# Reviewing changes to a minibinder for CheD

The target is the bacterial probable chemoreceptor glutamine deamidase CheD.

Target sequence: MGATRTQGQELRTLALGSCVALIMMDPKARCIAMVHVVLPESSIDPARSQKKPGHFADTAVPALLGEMKKLGSDNVGKGMIIKLVGGANVMDPNNTFNIGKRNALAIKKALWKFGMGPRAEDIGGRISRSVSVDVDTGKVKITSPGRDGWEL

Starting binder sequence: HKKFRIEVIPGPGEKERPMPEEDQEEPSEHIFAILFYFLKKLGLSDSQSREIVAFAERVAERLGAHAQEILLLKDGRIRVRLNDGTIIIVTVYN

In silico complex, binder last:
């Protein structure tokens, strides 16, 4: 989980498989944050969710909002730009548990409780994604092995 | 309660070149969180699932290695690969 408002910085996460990068951007406060959501529901492992709230979709949303607030964002819900990246199926080929899909849906459900939803998303498939977010421009760039990068 | 078996298949010992130091992610920790999730979804108790995860963490620590990959295999076994090639297989059965 990272957050910044420092000019010239970016946030990165690498090798997203079934995990989902939850990206928050507040253009008024000029800050960004990102968390790497691993699992859809904290109830499966309450002890880990207390130590690592960013790992679970339902606890990651309020935790990431808390990081934005520390940077001076008071724009809960209405002016927040949200983007989601990842949620592929690379570790469960028979879709027994569908963690990638469940992560994406659980994040959207948790965002909805705060009156938020994704502006854009790049979810699913069987590809590994790496993501960067530029604090100055708000550009979200995605790369994957064997492909030219693209913007979300 | 369901039962489990753990197998450790030693790797060649040669570690893959590590990623650059800007790690803001904890890939090994994420893999162990997913392992716990798989074990619980396959029907193991909290206690059994923590025991297995703790064992896998100790194997990685003792080898100076990190968890690198996790797969839920077609036959229902869970396969964790460490960066030195070591494979941990967990089987859950009745």
């Amino acid at each position: 989980m990272g957050a910044t408002r420092t000019q010239g910085q970016e946030l990165r996460t690498l090798a997203l498989g079934s995990c989902v990068a939850l990206i928050m951007m507040d253009p008024k406060a000029r800050c960004i944050a990102m968390v790497h959501v691993v699992l859809p529901e904290s109830s499966i492992d309450p002890a880990r969710s207390q130590k690592k709230p960013g790992h679970f979709a339902d606890t990651a949303v309020p935790a990431l909002l808390g990081e934005m607030k520390k940077l001076g964002s008071d724009n809960v819900g209405k002016g927040m730009i949200i983007k989601l990246v990842g949620g592929a199926n690379v570790m469960d080929p028979n879709n027994t548990f569908n963690i990638g899909k469940r992560n994406a849906l659980a994040i959207k459900k948790a965002l909805w409780k705060f009156g938020m939803g994704p502006r854009a998303e790049d979810i699913g498939g069987r590809i590994s994604r790496s993501v960067s977010v530029d604090v100055d421009t708000g550009k979200v760039k995605i790369t994957s092995p064997g492909r030219d990068g693209w913007e979300l | 309660h369901k039962k489990f078996r753990i197998e450790v298949i030693p790797g060649p010992g040669e570690k893959e070149r590590p990623m650059p130091e800007e790690d803001q992610e904890e890939p090994s920790e994420h893999i162990f969180a997913i392992l716990f999730y798989f074990l619980k979804k396959l029907g193991l108790s909290d206690s059994q699932s923590r025991e297995i995860v703790a064992f896998a963490e100790r194997v990685a620590e003792r080898l100076g290695a990190h968890a690198q990959e996790i797969l839920l295999l077609k036959d229902g076994r869970i396969r964790v690969r460490l960066n030195d090639g070591t494979i941990i297989i967990v089987t859950v059965y009745n």

Every structure and effect on binding described here is a computed prediction, not a measurement.

## A33L and F38M

The first candidate changes two residues in the binder's first helix: A33, which rests against target R48, and F38, which touches target F97 and I99. It is predicted to bind more tightly and becomes the parent sequence. L33 reaches target V38, L39, H55 and F56 as well as R48, while M38 lies against M91 and F97. Leucine probably fills space that alanine leaves empty, although neither change is tested alone.

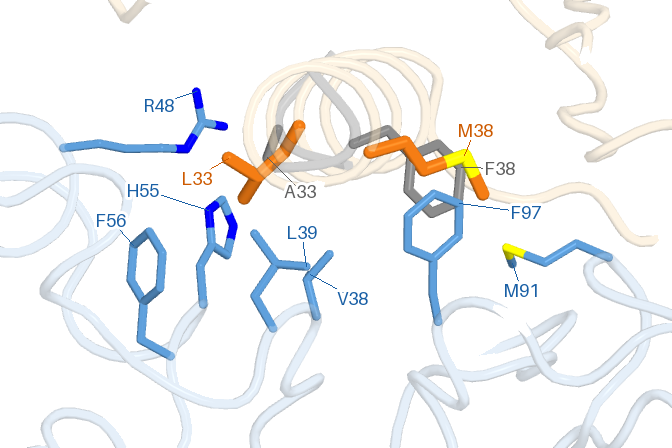
A33L and F38M beside target V38, R48, H55, M91 and F97, with old side chains gray, new ones orange and target residues blue. In every panel, a dashed line is a polar contact in that particular model; the text follows the consensus of the predictions, so the two can differ.

## L72Y

Binder L72, in the second strand, makes a backbone hydrogen bond with target M91 and touches T96 and F97. Tyrosine comes out ahead in the prediction and joins the parent sequence. Y72 keeps the same partners, and binder I70 loses contact with target M91. The ring may cover this target loop better, but the contacts alone do not explain the gain.

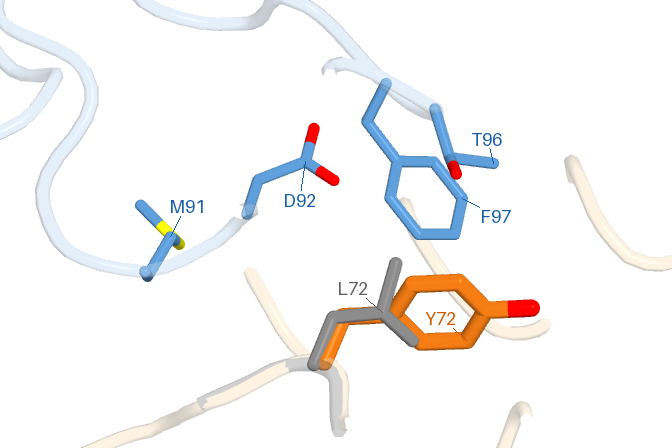
L72Y beside target M91, D92, T96 and F97.

## M38E

Glutamate replaces binder M38, which sits against target M91 and F97. The candidate is predicted to bind far more weakly, and the parent sequence stays. No reliable bound arrangement emerges. A likely cause is the cost of stripping water from a charged group among nonpolar side chains.

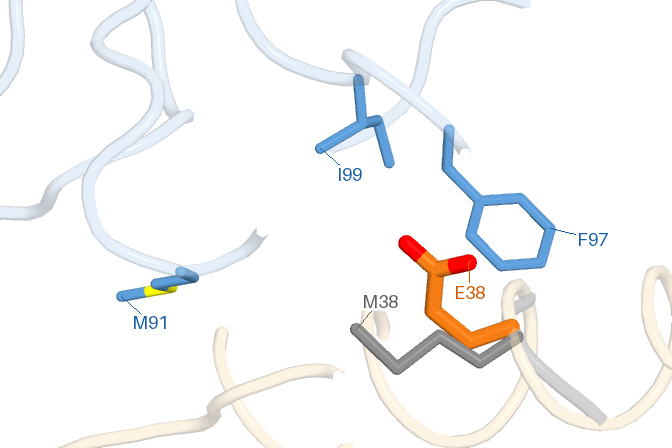
M38E with target M91, F97 and I99.

## M38L and K41F

Binder M38 touches target M91 and F97, while binder K41 touches F97 and lies near the like charge of target R102. The pair of changes comes out behind in the prediction and is dropped. Both new residues keep those nonpolar contacts, but binder I34 loses target M91 and binder Y37 loses F97. Looser neighboring packing may outweigh any relief of charge repulsion.

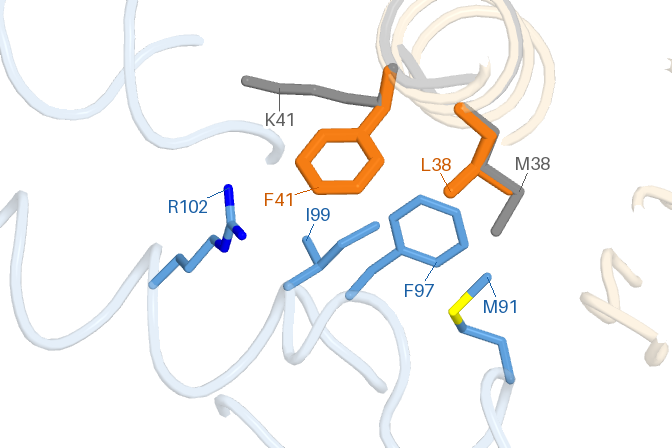
M38L and K41F with target M91, F97, I99 and R102.

## E29P and L33N

Binder E29 forms salt bridges with target R48 and K52 and touches H55; binder L33 sits among target V38, L39, R48, H55 and F56. This candidate is expected to be a weaker binder and is set aside. P29 has no lasting contact, and N33 hydrogen-bonds to R48 and H55 but gives up the nonpolar partners. Binder K41 gains a salt bridge with target E41, while binder Y37 loses F97. Lost packing and proline's strain on the helix could both contribute.

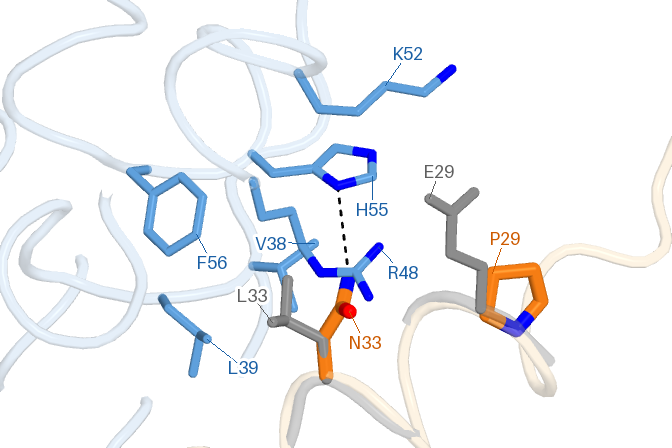
E29P and L33N near target V38, R48, K52, H55 and F56.

## E29I and Y37F

Here binder E29, the partner of target R48 and K52, changes along with binder Y37, which spans target L39, P40, I44, F97 and I99. The combination is predicted to be damaging and is not kept. I29 only grazes target H55, while F37 retains every partner but P40. The larger loss of contacts is at position 29, though this candidate alone cannot assign the cause.

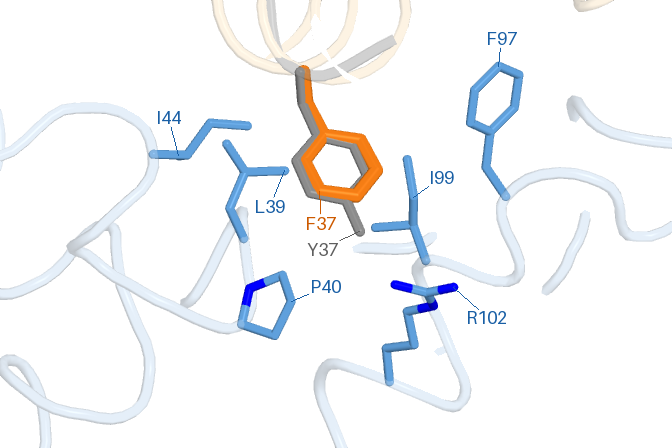
Y37F among target L39, P40, I44, F97 and I99.

## E25R and E29T

Binder E25, early in the first helix, has no regular partner, whereas E29 pairs with target R48 and K52. These changes are predicted to be tolerated, with no clear gain, so the parent sequence stands. R25 finds no partner either, and T29 merely brushes target R48 and H55. The salt bridges at position 29 thus appear dispensable, at least alongside E25R.

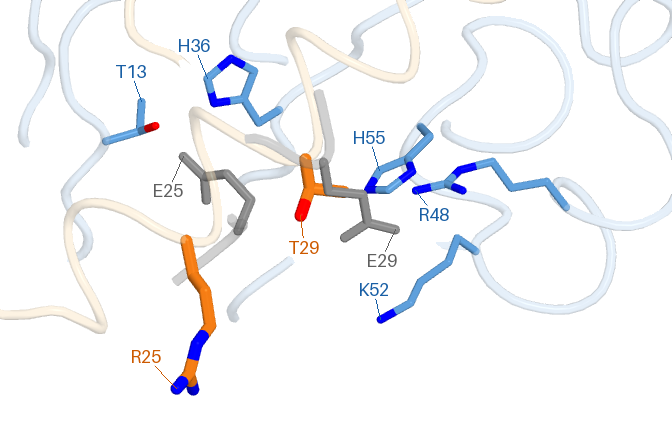
E25R and E29T with target T13, H36, R48, K52 and H55.

## R50W

Binder R50 reaches from the second helix to form a salt bridge with target D45. With tryptophan there, the candidate is predicted to bind more weakly, and arginine stays. W50 lies against D45 without pairing with its charge, and binder Y37 loses target F97. A bulky ring may be a poor neighbor for a carboxylate that favors water or polar partners.

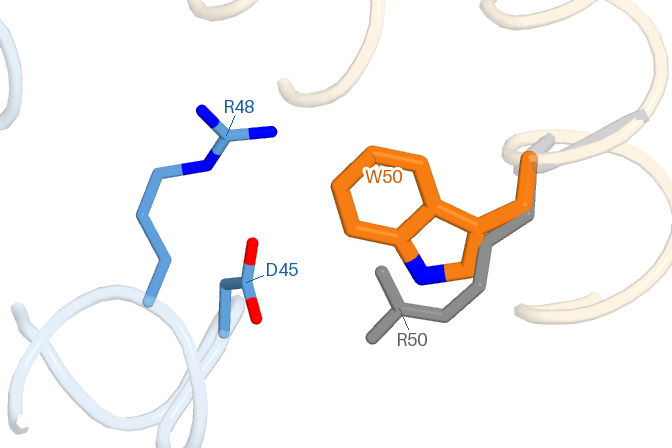
R50W beside target D45 and R48.

## L33R

Arginine replaces binder L33, which contacts target V38, L39, R48, H55 and F56. It comes out behind in the prediction and is discarded. R33 touches only R48, bringing two positive charges together. Repulsion and lost nonpolar packing probably outweigh a new salt bridge between binder K41 and target E41.

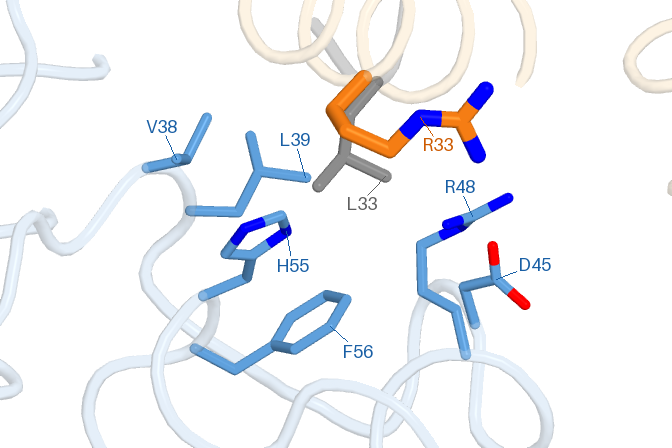
L33R among target V38, L39, R48, H55 and F56.

## M38W and L71V

Binder M38 touches target M91 and F97, and binder L71 meets M91 from the second strand. The candidate is expected to be a weaker binder, leaving the parent sequence in place. W38 adds target I99, and V71 trades M91 for P93. Binder K41 gains a salt bridge with target E41, but binder E29 loses target H55 and binder Y37 loses F97. Tryptophan may crowd its neighbors, or valine may be too short to cover M91.

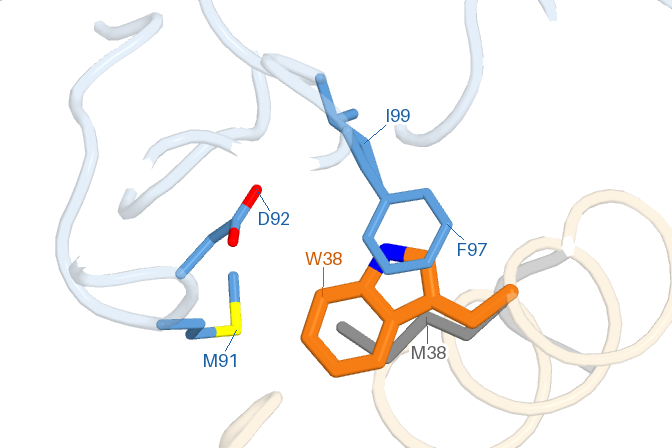
M38W with target M91, D92, F97 and I99.

## E29W and M38D

These changes replace binder E29, paired with target R48 and K52, and binder M38, next to target M91 and F97. They are predicted to be severely damaging, and neither is retained. The binder cannot be placed with confidence, so its contacts are unknown. The resemblance to M38E suggests that a negative charge at position 38 is the main problem, although W29 may add to it.

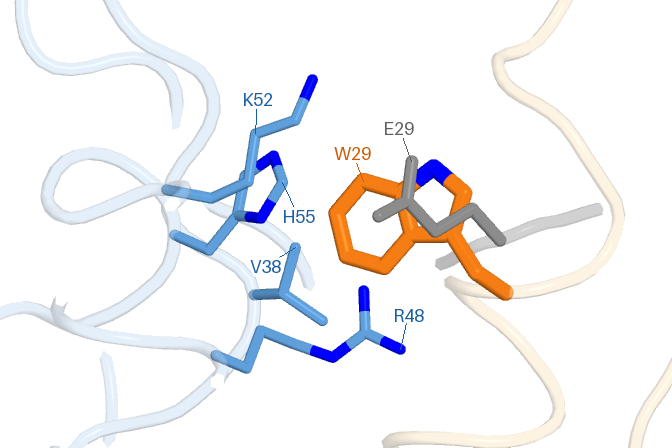
E29W near target V38, R48, K52 and H55.

## Y37F

This change alone removes the hydroxyl from binder Y37, which lies across target L39, P40, I44, F97 and I99. The candidate comes out about level in the prediction, and the parent sequence keeps tyrosine. F37 loses only P40, so the ring seems to do most of the work. That points to E29I as the likelier liability in the earlier pairing.

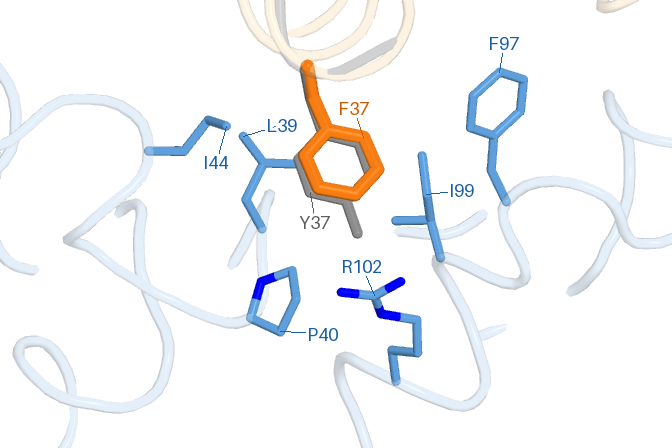
Y37F with target L39, P40, I44, F97 and I99.

## L42P and L71F

Binder L42, late in the first helix, touches target F97, and binder L71 touches target M91. The candidate is predicted to bind more weakly and goes no further. F71 keeps M91 and adds P93, but P42 makes no lasting contact, and binder Y37 loses target P40. Proline is the plausible cause, since it removes packing and a backbone hydrogen-bond donor, though its effect is not isolated.

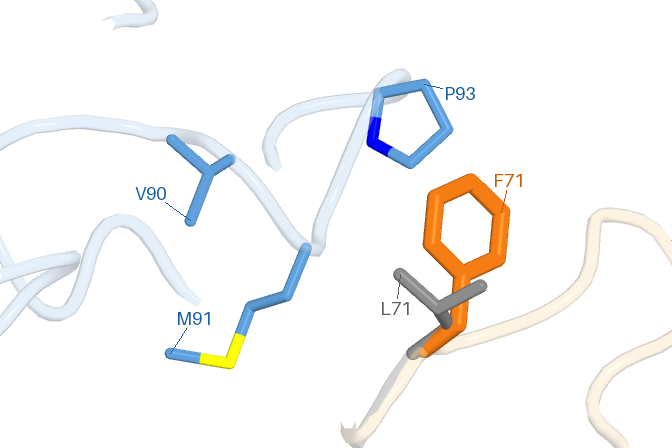
L71F beside target V90, M91 and P93.

## E25R and R50K

Binder E25 has no consistent contact, while binder R50 pairs with target D45. Predicted binding is essentially unchanged, and the parent sequence is retained. R25 just reaches target A15, K50 has no stable partner, and binder Y37 loses F97. The D45 salt bridge appears optional here, suggesting that the R50W penalty owes something to tryptophan's bulk or lack of charge.

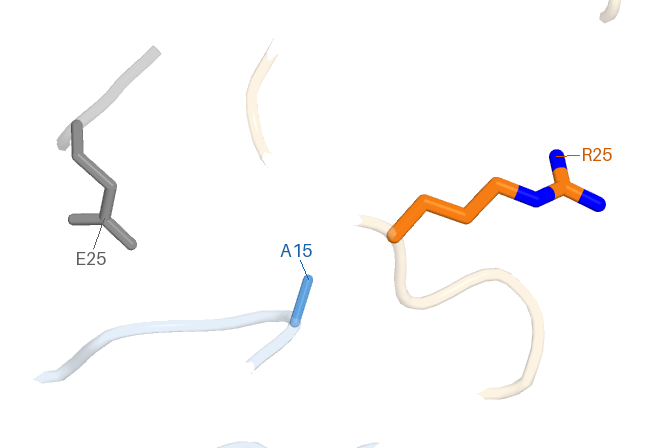
E25R near target A15, with the old binder laid onto the new pose.

## F36L and Y72L

Binder F36 rests on target I44 and D45, and binder Y72 lies along target M91, T96 and F97. The two leucines come out behind in the prediction and are not adopted. L36 keeps only D45, while L72 preserves the backbone hydrogen bond and packing partners. Binder K40 gains a hydrogen bond to the backbone of target I44, and binder Y37 loses P40. Undoing L72Y probably explains at least part of the decline.

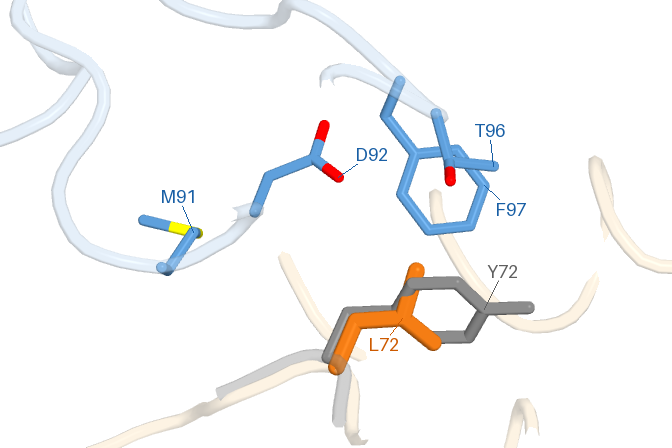
Y72L beside target M91, D92, T96 and F97.

## P20D and L33D

Binder P20 sits in a loop without a regular target contact, and binder L33 occupies the patch around target V38, R48 and F56. The two aspartates are predicted to be tolerated but do not displace the parent sequence. D33 exchanges nonpolar packing for a salt bridge with R48 and a hydrogen bond to H55. D20 remains unengaged, yet binder E21 now pairs with target R12 and binder Q24 touches target L14. These gains may together offset the loss of leucine.

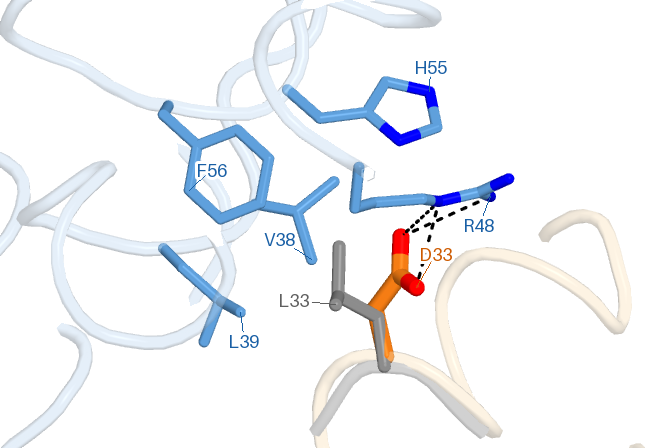
L33D among target V38, L39, R48, H55 and F56.

## E29R and Y37L

Binder E29 faces target R48 and K52, while binder Y37 covers target L39, P40, I44, F97 and I99. This candidate is expected to be a much weaker binder and is rejected. The prediction yields no trustworthy complex. Placing arginine beside two positive residues while removing a broad aromatic contact could undermine both sites at once.

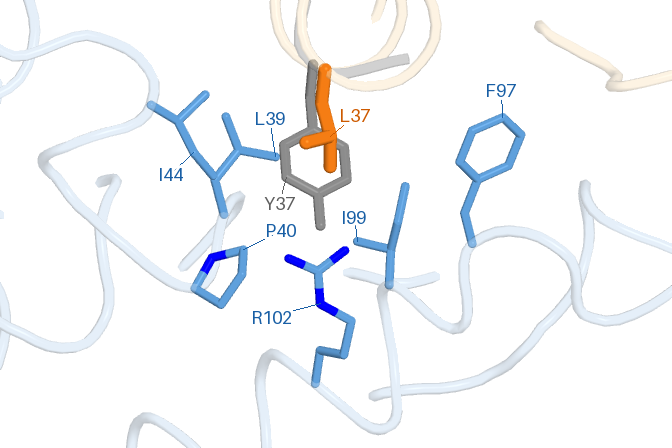
Y37L with target L39, P40, I44, F97 and I99.

## P27H and M38F

Binder P27 lies in the first helix with no steady partner, and binder M38 touches target M91 and F97. The candidate is predicted to bind far more tightly and becomes the parent sequence. H27 meets target A15, and F38 covers I99 as well as M91 and F97. Binder D23 gains a salt bridge with target R12, while binder Y37 loses P40. Removing proline may let the helix settle against the target, and phenylalanine may fill the nonpolar patch better; their shares cannot be separated.

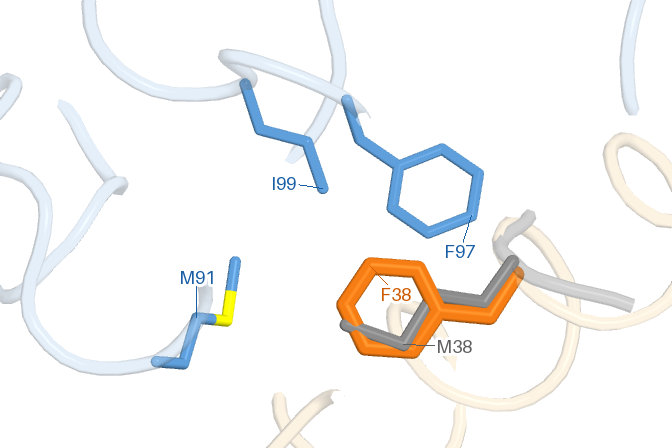
M38F with target M91, F97 and I99.

## P27H, A33L and L72Y together

The best design overall carries these three changes, with position 38 back at its original phenylalanine. It is predicted to bind far more tightly than the starting binder, through a confidently modelled interface.

Final binder sequence: HKKFRIEVIPGPGEKERPMPEEDQEEHSEHIFLILFYFLKKLGLSDSQSREIVAFAERVAERLGAHAQEILYLKDGRIRVRLNDGTIIIVTVYN

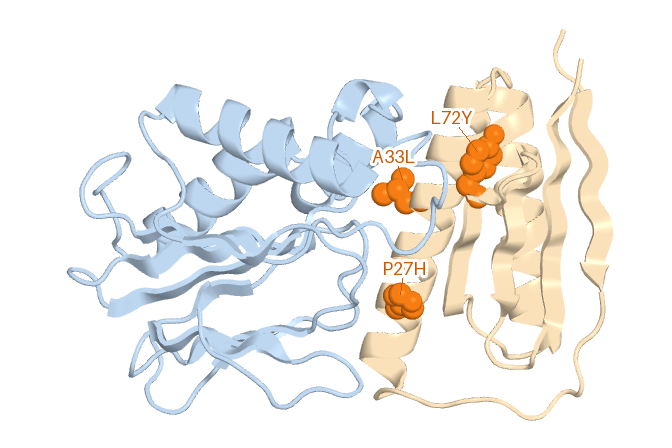
The whole final complex, with the target pale blue, the binder pale orange and side chains that differ from the start as orange spheres.

## What the predictions favor against CheD

The predictions favor a helix that presents nonpolar side chains to target V38, L39, I44, M91, F97 and I99. Binder position 37 suits an aromatic ring, either tyrosine or phenylalanine. Position 38 suits phenylalanine or methionine; candidates with leucine or tryptophan there fall behind, each alongside another change. Leucine at position 33 covers the patch beside target R48, and aspartate is a possible polar alternative, seen only with P20D.

Around this core, the favored binder has a backbone hydrogen bond to target M91 from position 72, where tyrosine is preferred to leucine. Binder H27 and D23 extend the interface toward target A15 and R12. The salt bridges from binder E29 and R50 seem replaceable, since threonine and lysine, respectively, are tolerated alongside E25R.

The predictions argue most strongly against an acidic residue at binder position 38 and against combining E29R with Y37L. They also disfavor arginine at 33, tryptophan at 50 and probably isoleucine at 29. Proline in the contact helix looks best avoided, although that evidence comes entirely from paired changes.